User: Here is the target, a putative MerR family transcriptional regulator from the Terrabacteria group: MSIQEVSDLMGISSYTLRYYEKIGLLSFVRRDAHGVRQFEPEDLLTLNTVRCLKETGMPLKEIKHYLTLIQEGMASA

And the starting nanobody, numbered sequentially: QVQLQESGGGLVQPGGSLRLSCIASGRTDSINVVGWFRQVPGKERTFVSGINWERGATYYVNSVKGRFTISRDRAKNTVYLQMNSLKPEDTAVYYCAALLFGSPREYWGQGTQVTVSS

Co-folded model of the target and the binder:
């Protein structure tokens, strides 16, 4: 699914999603054969986690670090 | 926390229709997104369709576009999946799942069997 489809479904503005992309927060999102980011349904869970952490006041840099740790753990499953 | 209960599965012939329901209880005021997934034995659970609870925006995977319609009734805390023009490849256990504001985990129902055979 595209950034706009994720924006519509999750209620996260496309401006916010593009900012997350700019600062490297969306590195967990895979790319297709043409290098275009394609969101998978499991990425929505990760975005929901980002929203939850942001609401607690966690700085985006710490959220990015946390996502790196989760994704390393999820890859071992 | 939220509990989800699916219903409406059954046996239907190809070309037939079924309507699945997913009733939510508990912290239903925190629901952000509800989705339908399906699983064939021995395979991973796969996404089918999703709906934003408040805004009603929908998404469908290509294999069900034009055949399936997701909707919600916020007054009844229920999400529906209307499945038309059913094919044998739609045979699976169907699960509803929810993402909540304020919780990083996903919540799942128990599943309902849909069988499409001639």
């Amino acid at each position: 699914m595209s950034i706009q489809e994720v924006s519509d479904l999750m209620g996260i503005s496309s401006y916010t999603l593009r900012y997350y992309e700019k600062i490297g927060l969306l590195s967990f999102v895979r790319r297709d054969a043409h290098g275009v980011r394609q969101f998978e349904p499991e990425d929505l869970l990760t975005l929901n986690t980002v929203r939850c952490l942001k609401e607690t006041g966690m700085p985006l840099k710490e959220i990015k670090h946390y996502l790196t740790l989760i994704q390393e753990g999820m890859a071992s499953a | 926390q939220v509990q989800l209960q699916e219903s409406g599965g059954g046996l239907v012939q190809p070309g037939g229709s079924l309507r699945l329901s997913c009733i939510a209880s508990g912290r239903t005021d925190s629901i952000n997104v509800v989705g339908w997934f399906r699983q064939v034995p021995g395979k991973e659970r796969t996404f089918v369709s999703g709906i934003n609870w408040e805004r009603g925006a929908t998404y469908y995977v290509n294999s069900v576009k034009g055949r399936f319609t997701i909707s919600r009734d916020r007054a009844k805390n229920t999400v529906y999946l209307q499945m038309n023009s059913l094919k044998p490849e739609d045979t699976a256990v169907y699960y509803c799942a929810a993402l909540l504001f304020g919780s990083p985990r996903e919540y799942w129902g128990q599943g309902t069997q849909v069988t499409v055979s001639s």

Where do they meet?

Expert: On a mostly helical site. The nanobody's CDR1 and CDR2 face the target's stretch from Met1 to Met10, while CDR3 lies along target Leu45, Asn48, Thr49 and Arg51. All structures and outcomes here are computed predictions, not measurements.

User: Binder Gly50 in CDR2 grazes target Leu9, and Glu106 in CDR3 rests on target Leu45. Could glycine 50 to tyrosine with glutamate 106 to isoleucine weaken the interaction?

Expert: Unlikely; the predicted interaction strengthens, making this the reference, the design to edit and compare against. Tyr50 packs against target Leu9, Pro41 and Leu44 and hydrogen-bonds to Pro41's backbone, while Ile106 keeps the Leu45 contact. The ring plausibly fills empty space, though either edit could contribute.

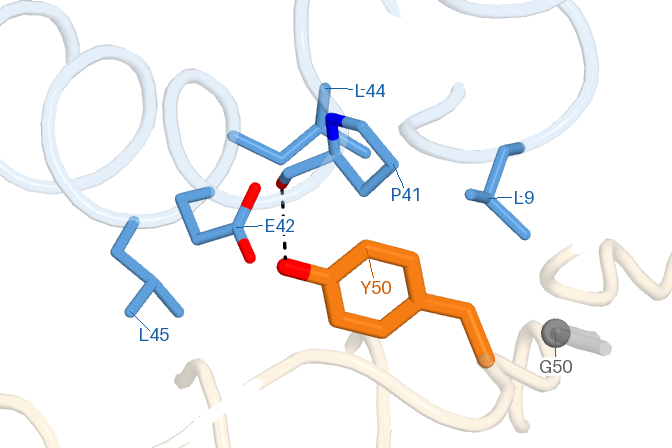
Glycine 50 to tyrosine, old residue gray and new orange, with target Leu9, Pro41 and Leu44 in blue. Only one of the repeated predictions is pictured each time, with dashes for its possible hydrogen bonds; the text counts only contacts that most of the models share.

User: Binder Val33 in CDR1 touches target Met10. Estimate whether valine 33 to threonine improves, impairs or maintains binding.

Expert: It improves predicted binding and becomes the reference. Threonine is shaped like valine but carries a hydroxyl, and its new hydrogen bond to target Leu9's backbone probably explains the gain.

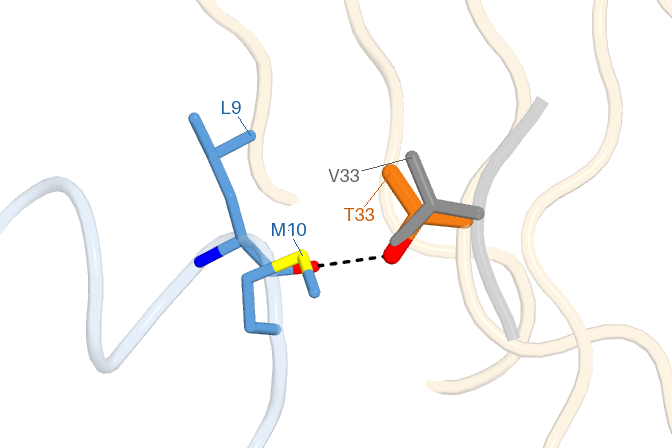
Valine 33 to threonine, near target Leu9 and Met10.

User: In CDR3, Phe101 brushes target Arg51, and Ser103's backbone hydrogen-bonds to target Asn48. With phenylalanine 101 to tyrosine and serine 103 to phenylalanine, is the variant stronger or weaker?

Expert: Far weaker in the prediction, with no reliable placement on the target. A ring at 103 may distort the loop, but the edits aren't separated.

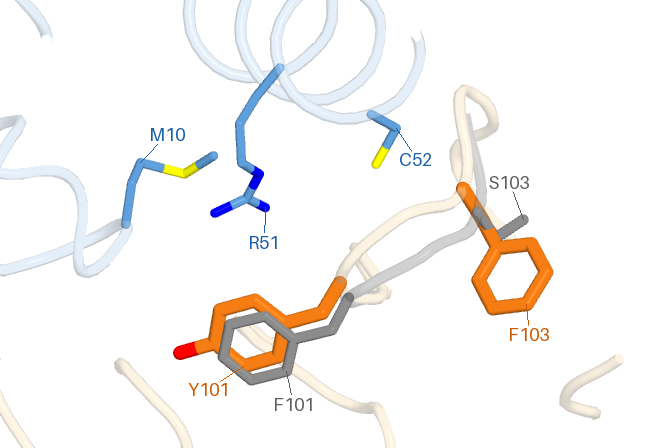
Serine 103 to phenylalanine and phenylalanine 101 to tyrosine, overlaid on the reference pose near target Arg51 and Cys52.

User: Binder Ala57 in CDR2 touches target Asp8. Does alanine 57 to serine, together with those same two edits, sacrifice binding strength?

Expert: Yes, predicted strength falls sharply, again without a dependable pose. Ser57 doesn't rescue the pair, and its own effect stays hidden.

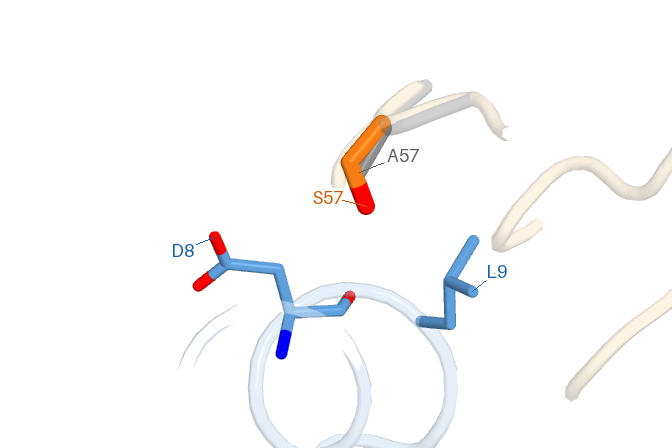
Alanine 57 to serine, overlaid on the reference pose near target Asp8 and Leu9.

User: Take binder Ser103 alone, with its bond to target Asn48. True or false: with serine 103 to alanine, the nanobody binds less well.

Expert: True, far less well by prediction, and its placement is uncertain. Contacts don't explain this, since alanine could make the same backbone bond. The hydroxyl may hold CDR3 in shape, which would also fit the phenylalanine results.

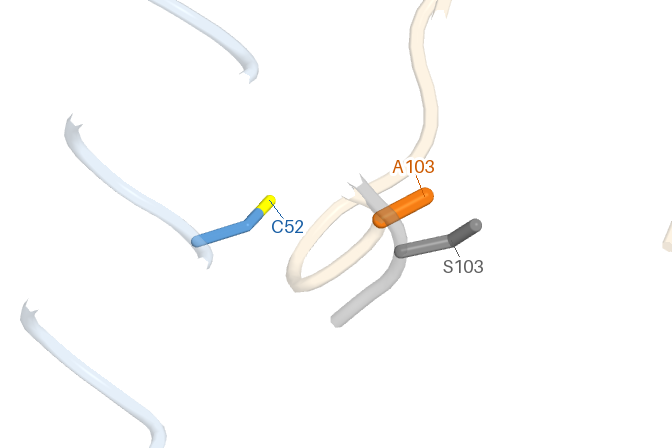
Serine 103 to alanine, overlaid on the reference pose near target Cys52.

User: In CDR3, Leu100 skims target Asn48, Arg51 and Cys52, and Gly102 grazes Cys52. Binder Pro104 packs against target Thr49 and Cys52, its backbone hydrogen-bonding to Thr49. Would leucine 100 to tyrosine, glycine 102 to tryptophan and proline 104 to asparagine bind less well?

Expert: Yes, much less well in the model, which settles on no pose. Adding two rings while replacing glycine and proline probably reshapes the loop.

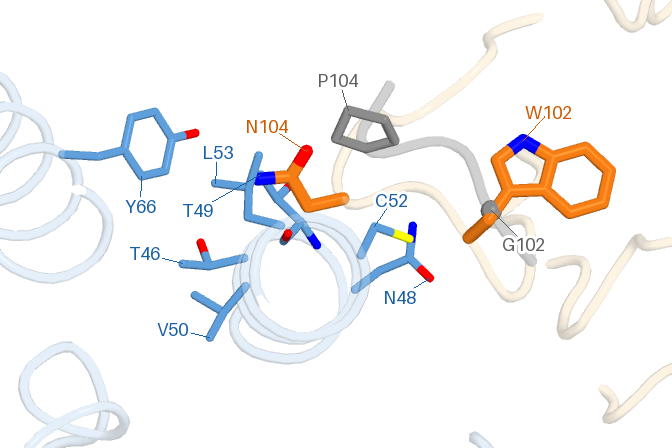
Proline 104 to asparagine and glycine 102 to tryptophan, overlaid on the reference pose near target Thr49, Cys52 and Leu53.

User: Leu99 in CDR3 sits against target Met10, Leu45 and Asn48. Could leucine 99 to phenylalanine weaken the interaction?

Expert: Yes, it is predicted to weaken it. Phe99 keeps those contacts and reaches target Leu44, but binder Trp108 loses target Leu45. The larger ring may crowd its neighbors.

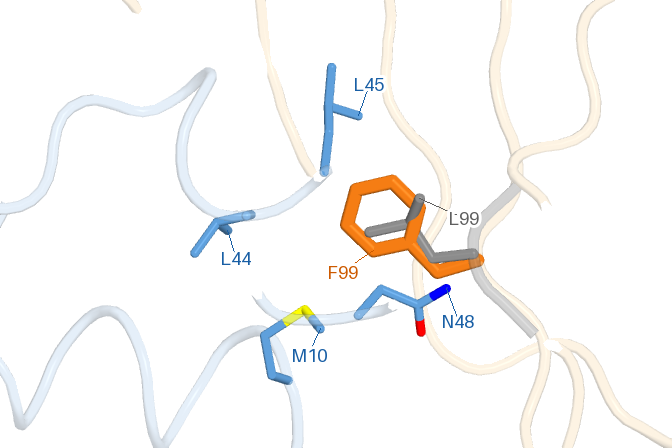
Leucine 99 to phenylalanine, among target Met10, Leu44, Leu45 and Asn48.

User: Asn52 in CDR2 packs against target Leu9 and hydrogen-bonds to its backbone, while binder Leu100 and Ser103 lie by target Asn48. Estimate the effect of asparagine 52 to histidine, leucine 100 to asparagine and serine 103 to threonine.

Expert: Predicted binding is badly impaired, with no trustworthy pose. Losing Ser103 might suffice, although histidine could also disrupt the bond to target Leu9.

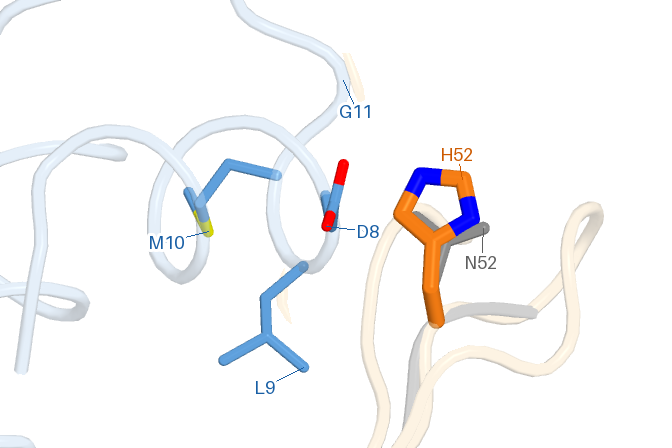
Asparagine 52 to histidine, overlaid on the reference pose near target Leu9 and Met10.

User: Binder Tyr50 and Asn52 both touch target Leu9, and Gly102 borders target Cys52. Which describes tyrosine 50 to glutamine, asparagine 52 to threonine and glycine 102 to proline: stronger or weaker?

Expert: A far weaker predicted binder, in a different pose. Gln50 now meets target Leu45 and Asn48, Thr52 meets target Cys52, and Pro102 grazes target Leu69. The original anchoring around Leu9 appears lost.

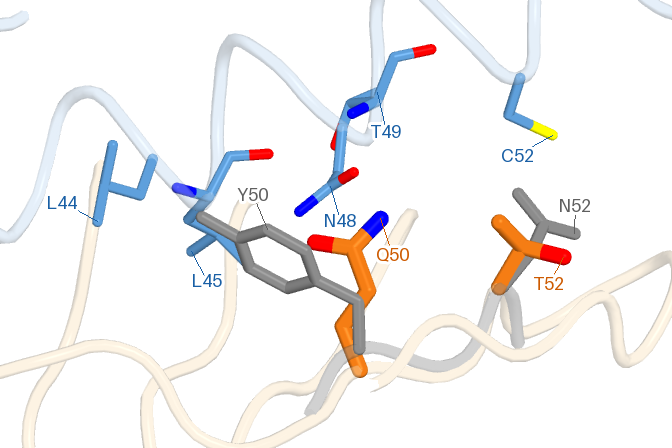
Tyrosine 50 to glutamine and asparagine 52 to threonine, with the old binder laid onto the new pose near target Leu45, Asn48 and Cys52.

User: Binder Thr33 bonds to target Leu9, and Ile106 touches target Leu45. Does threonine 33 to valine with isoleucine 106 to leucine sacrifice strength?

Expert: Yes, the computed loss is large. Val33 touches target Leu9 and Met10 without the hydrogen bond, and Leu106 hardly reaches target Leu45, which binder Phe37 also loses. That fits threonine's earlier advantage, though Leu106 may add to the loss.

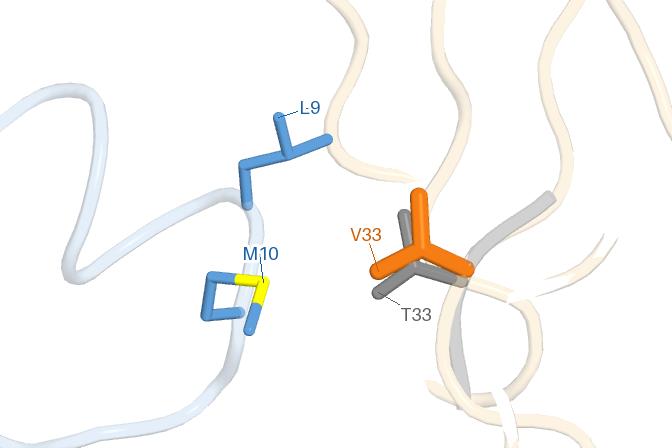
Threonine 33 to valine, beside target Leu9 and Met10.

User: Binder Leu100 and Phe101 only brush target Arg51 and its surroundings, and Ile106 rests on target Leu45. True or false: with leucine 100 to methionine, phenylalanine 101 to tyrosine and isoleucine 106 to threonine, it binds less well.

Expert: False; predicted binding improves, and all three edits enter the reference. Met100's backbone hydrogen-bonds to target Asn48, Tyr101 packs against target Arg51, Thr106 retains target Leu45, and binder Leu99 gains target Leu44. CDR3 seems better seated, though no edit alone earns the credit. Tyr101's earlier poor showings probably reflect the accompanying Phe103.

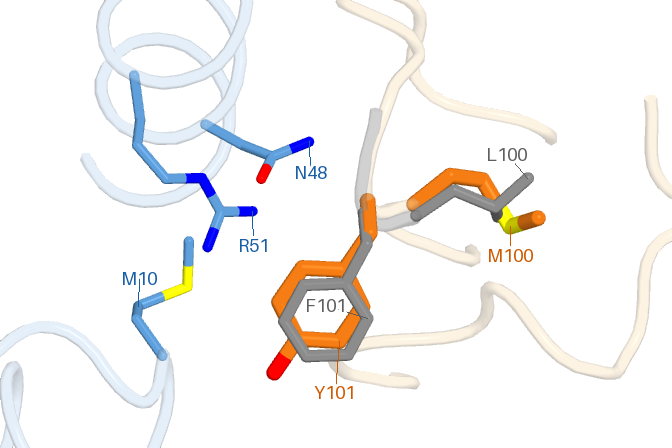
Leucine 100 to methionine and phenylalanine 101 to tyrosine, near target Met10, Asn48 and Arg51.

User: Binder Asn52 holds target Leu9, and Tyr101 lies against target Arg51. Would asparagine 52 to lysine with tyrosine 101 to phenylalanine bind less well?

Expert: Yes, far less well by prediction, without a credible pose. Earlier references tolerate Phe101, so the likelier cause is long, charged lysine replacing a short amide.

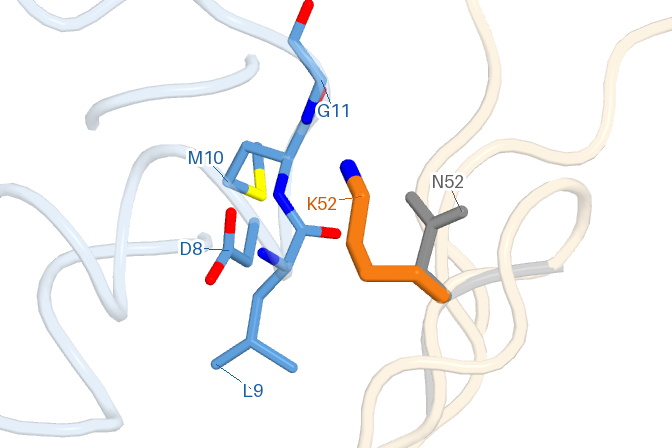
Asparagine 52 to lysine, overlaid on the reference pose near target Asp8 and Leu9.

User: Binder Thr33 and Tyr50 bond to the target backbone, and Tyr59 in CDR2 covers target Met1, Glu5 and Leu9. Could threonine 33 to glutamate, tyrosine 50 to leucine and tyrosine 59 to isoleucine weaken the interaction?

Expert: Yes, the predicted weakening is severe and the placement unreliable. Neither glutamate nor leucine can donate the old hydrogen bonds, which may contribute.

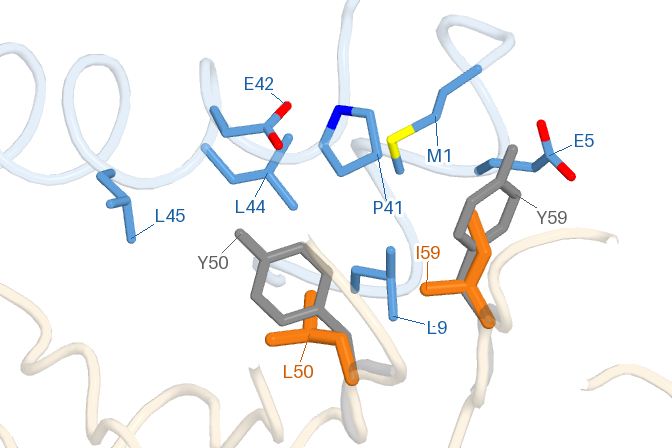
Tyrosine 59 to isoleucine and tyrosine 50 to leucine, overlaid on the reference pose near target Glu5, Leu9 and Pro41.

User: Binder Asn52, Tyr101 and Pro104 touch target Leu9, Arg51 and Thr49, respectively. Estimate the effect of asparagine 52 to aspartate, tyrosine 101 to serine and proline 104 to isoleucine.

Expert: Modelled binding is greatly impaired, with no clear pose. Losing a hydrogen-bond donor, a ring or proline's rigidity could each matter.

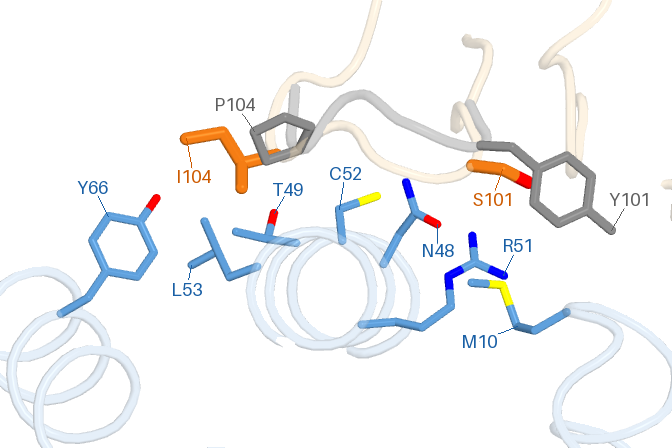
Proline 104 to isoleucine and tyrosine 101 to serine, overlaid on the reference pose near target Thr49, Arg51 and Cys52.

User: Arg55 in CDR2 now has no consistent target contact, while binder Tyr101 meets target Arg51. With arginine 55 to tyrosine and tyrosine 101 to valine, is it stronger or weaker?

Expert: Much weaker as predicted, and it can't be placed reliably. Valine may be too short to reach target Arg51, but binder Arg55 could matter too, since it pairs with target Asp8 in the starting design.

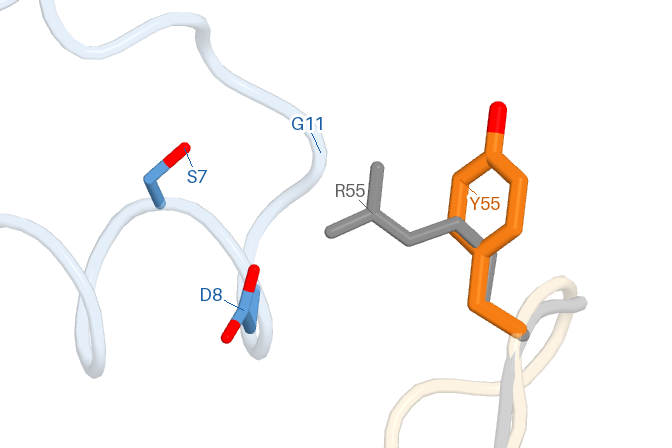
Arginine 55 to tyrosine, overlaid on the reference pose near target Ser7, Asp8 and Gly11.

User: In CDR2, Asn52 bonds to target Leu9, Thr58 grazes it, and Arg55 lacks a lasting partner. Does asparagine 52 to serine, arginine 55 to lysine and threonine 58 to isoleucine sacrifice strength?

Expert: Yes, predicted strength drops steeply. The pose shifts, and none of the new residues holds a consistent contact. Losing Asn52's bond is a plausible cause, though that position is never changed alone.

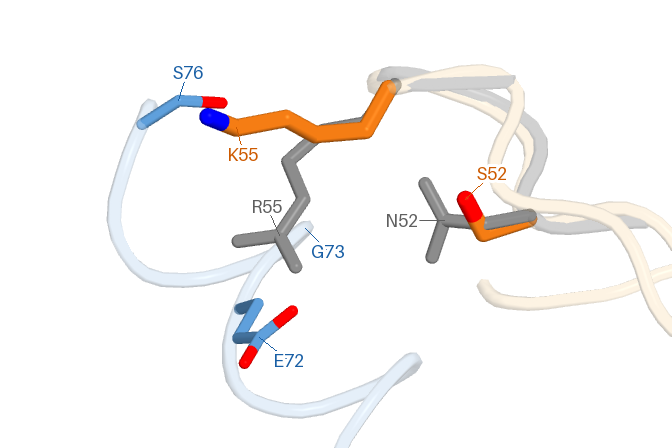
Asparagine 52 to serine and arginine 55 to lysine, with the old binder laid onto the new pose near target Glu72, Gly73 and Ser76.

User: Binder Tyr59 spans target Met1, Glu5 and Leu9. True or false: with only tyrosine 59 to isoleucine, it binds less well.

Expert: True, and the predicted loss is large. Ile59 keeps target Met1 and Leu9 but misses Glu5, suggesting that this surface needs the ring's reach.

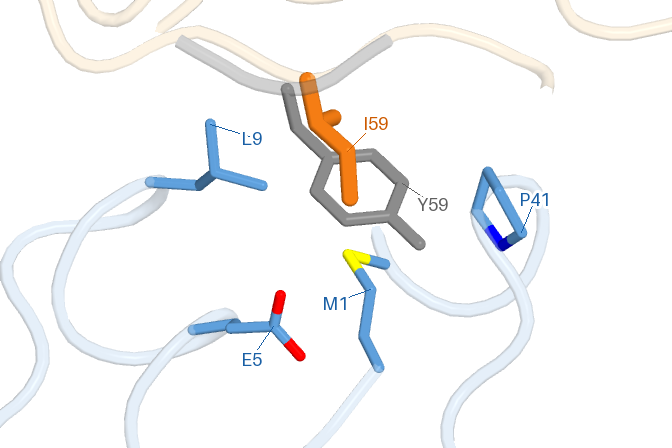
Tyrosine 59 to isoleucine, near target Met1, Glu5 and Leu9.

User: Asn32 in CDR1 touches target Met10 and hydrogen-bonds to its backbone. Would asparagine 32 to leucine bind less well?

Expert: No, about as well by prediction, so the reference stays. Leu32 keeps the packing without the bond, and binder Tyr101 loses target Arg51. Hydrophobic contact with methionine may compensate.

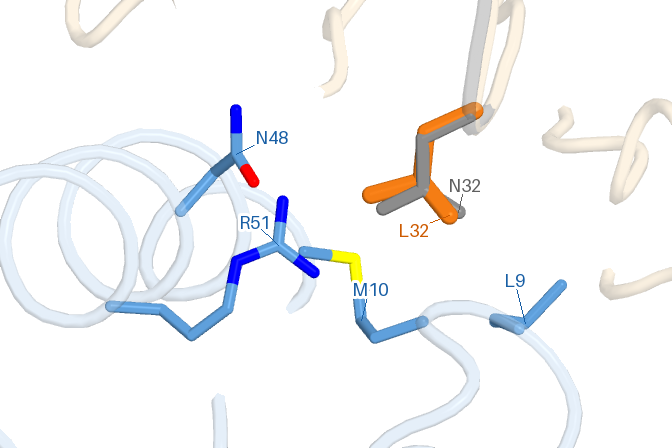
Asparagine 32 to leucine, near target Met10 and Arg51.

User: Which design comes out best?

Expert: The one carrying Thr33, Tyr50, Met100, Tyr101 and Thr106, predicted to bind far better than the start, with a confidently modelled interface: QVQLQESGGGLVQPGGSLRLSCIASGRTDSINTVGWFRQVPGKERTFVSYINWERGATYYVNSVKGRFTISRDRAKNTVYLQMNSLKPEDTAVYYCAALMYGSPRTYWGQGTQVTVSS

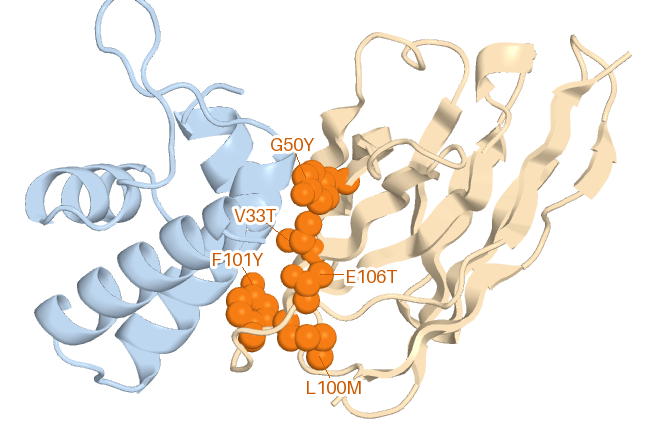
The final complex, target pale blue and binder pale orange, with side chains changed from the start as orange spheres.

User: What does this target want from a binder?

Expert: The predictions favor hydrogen-bond donors facing its exposed backbone: binder Thr33 and Asn52 at target Leu9, and binder Tyr50 at target Pro41. They also favor broad rings around target Leu9, from binder Tyr50 and Tyr59. Position 32 accepts asparagine or leucine.

In CDR3, they favor leucine over phenylalanine at 99, against target Met10, Leu44 and Leu45, and a loop retaining Gly102, Ser103 and Pro104. Met100, Tyr101 and Thr106 are favored as a set, along target Asn48, Arg51 and Leu45.

The clearest edits to avoid are trimming binder Ser103, shortening Tyr59 to isoleucine and enlarging Leu99. Replacing binder Asn52, Gly102 or Pro104 also looks risky, though that evidence comes only from combined edits.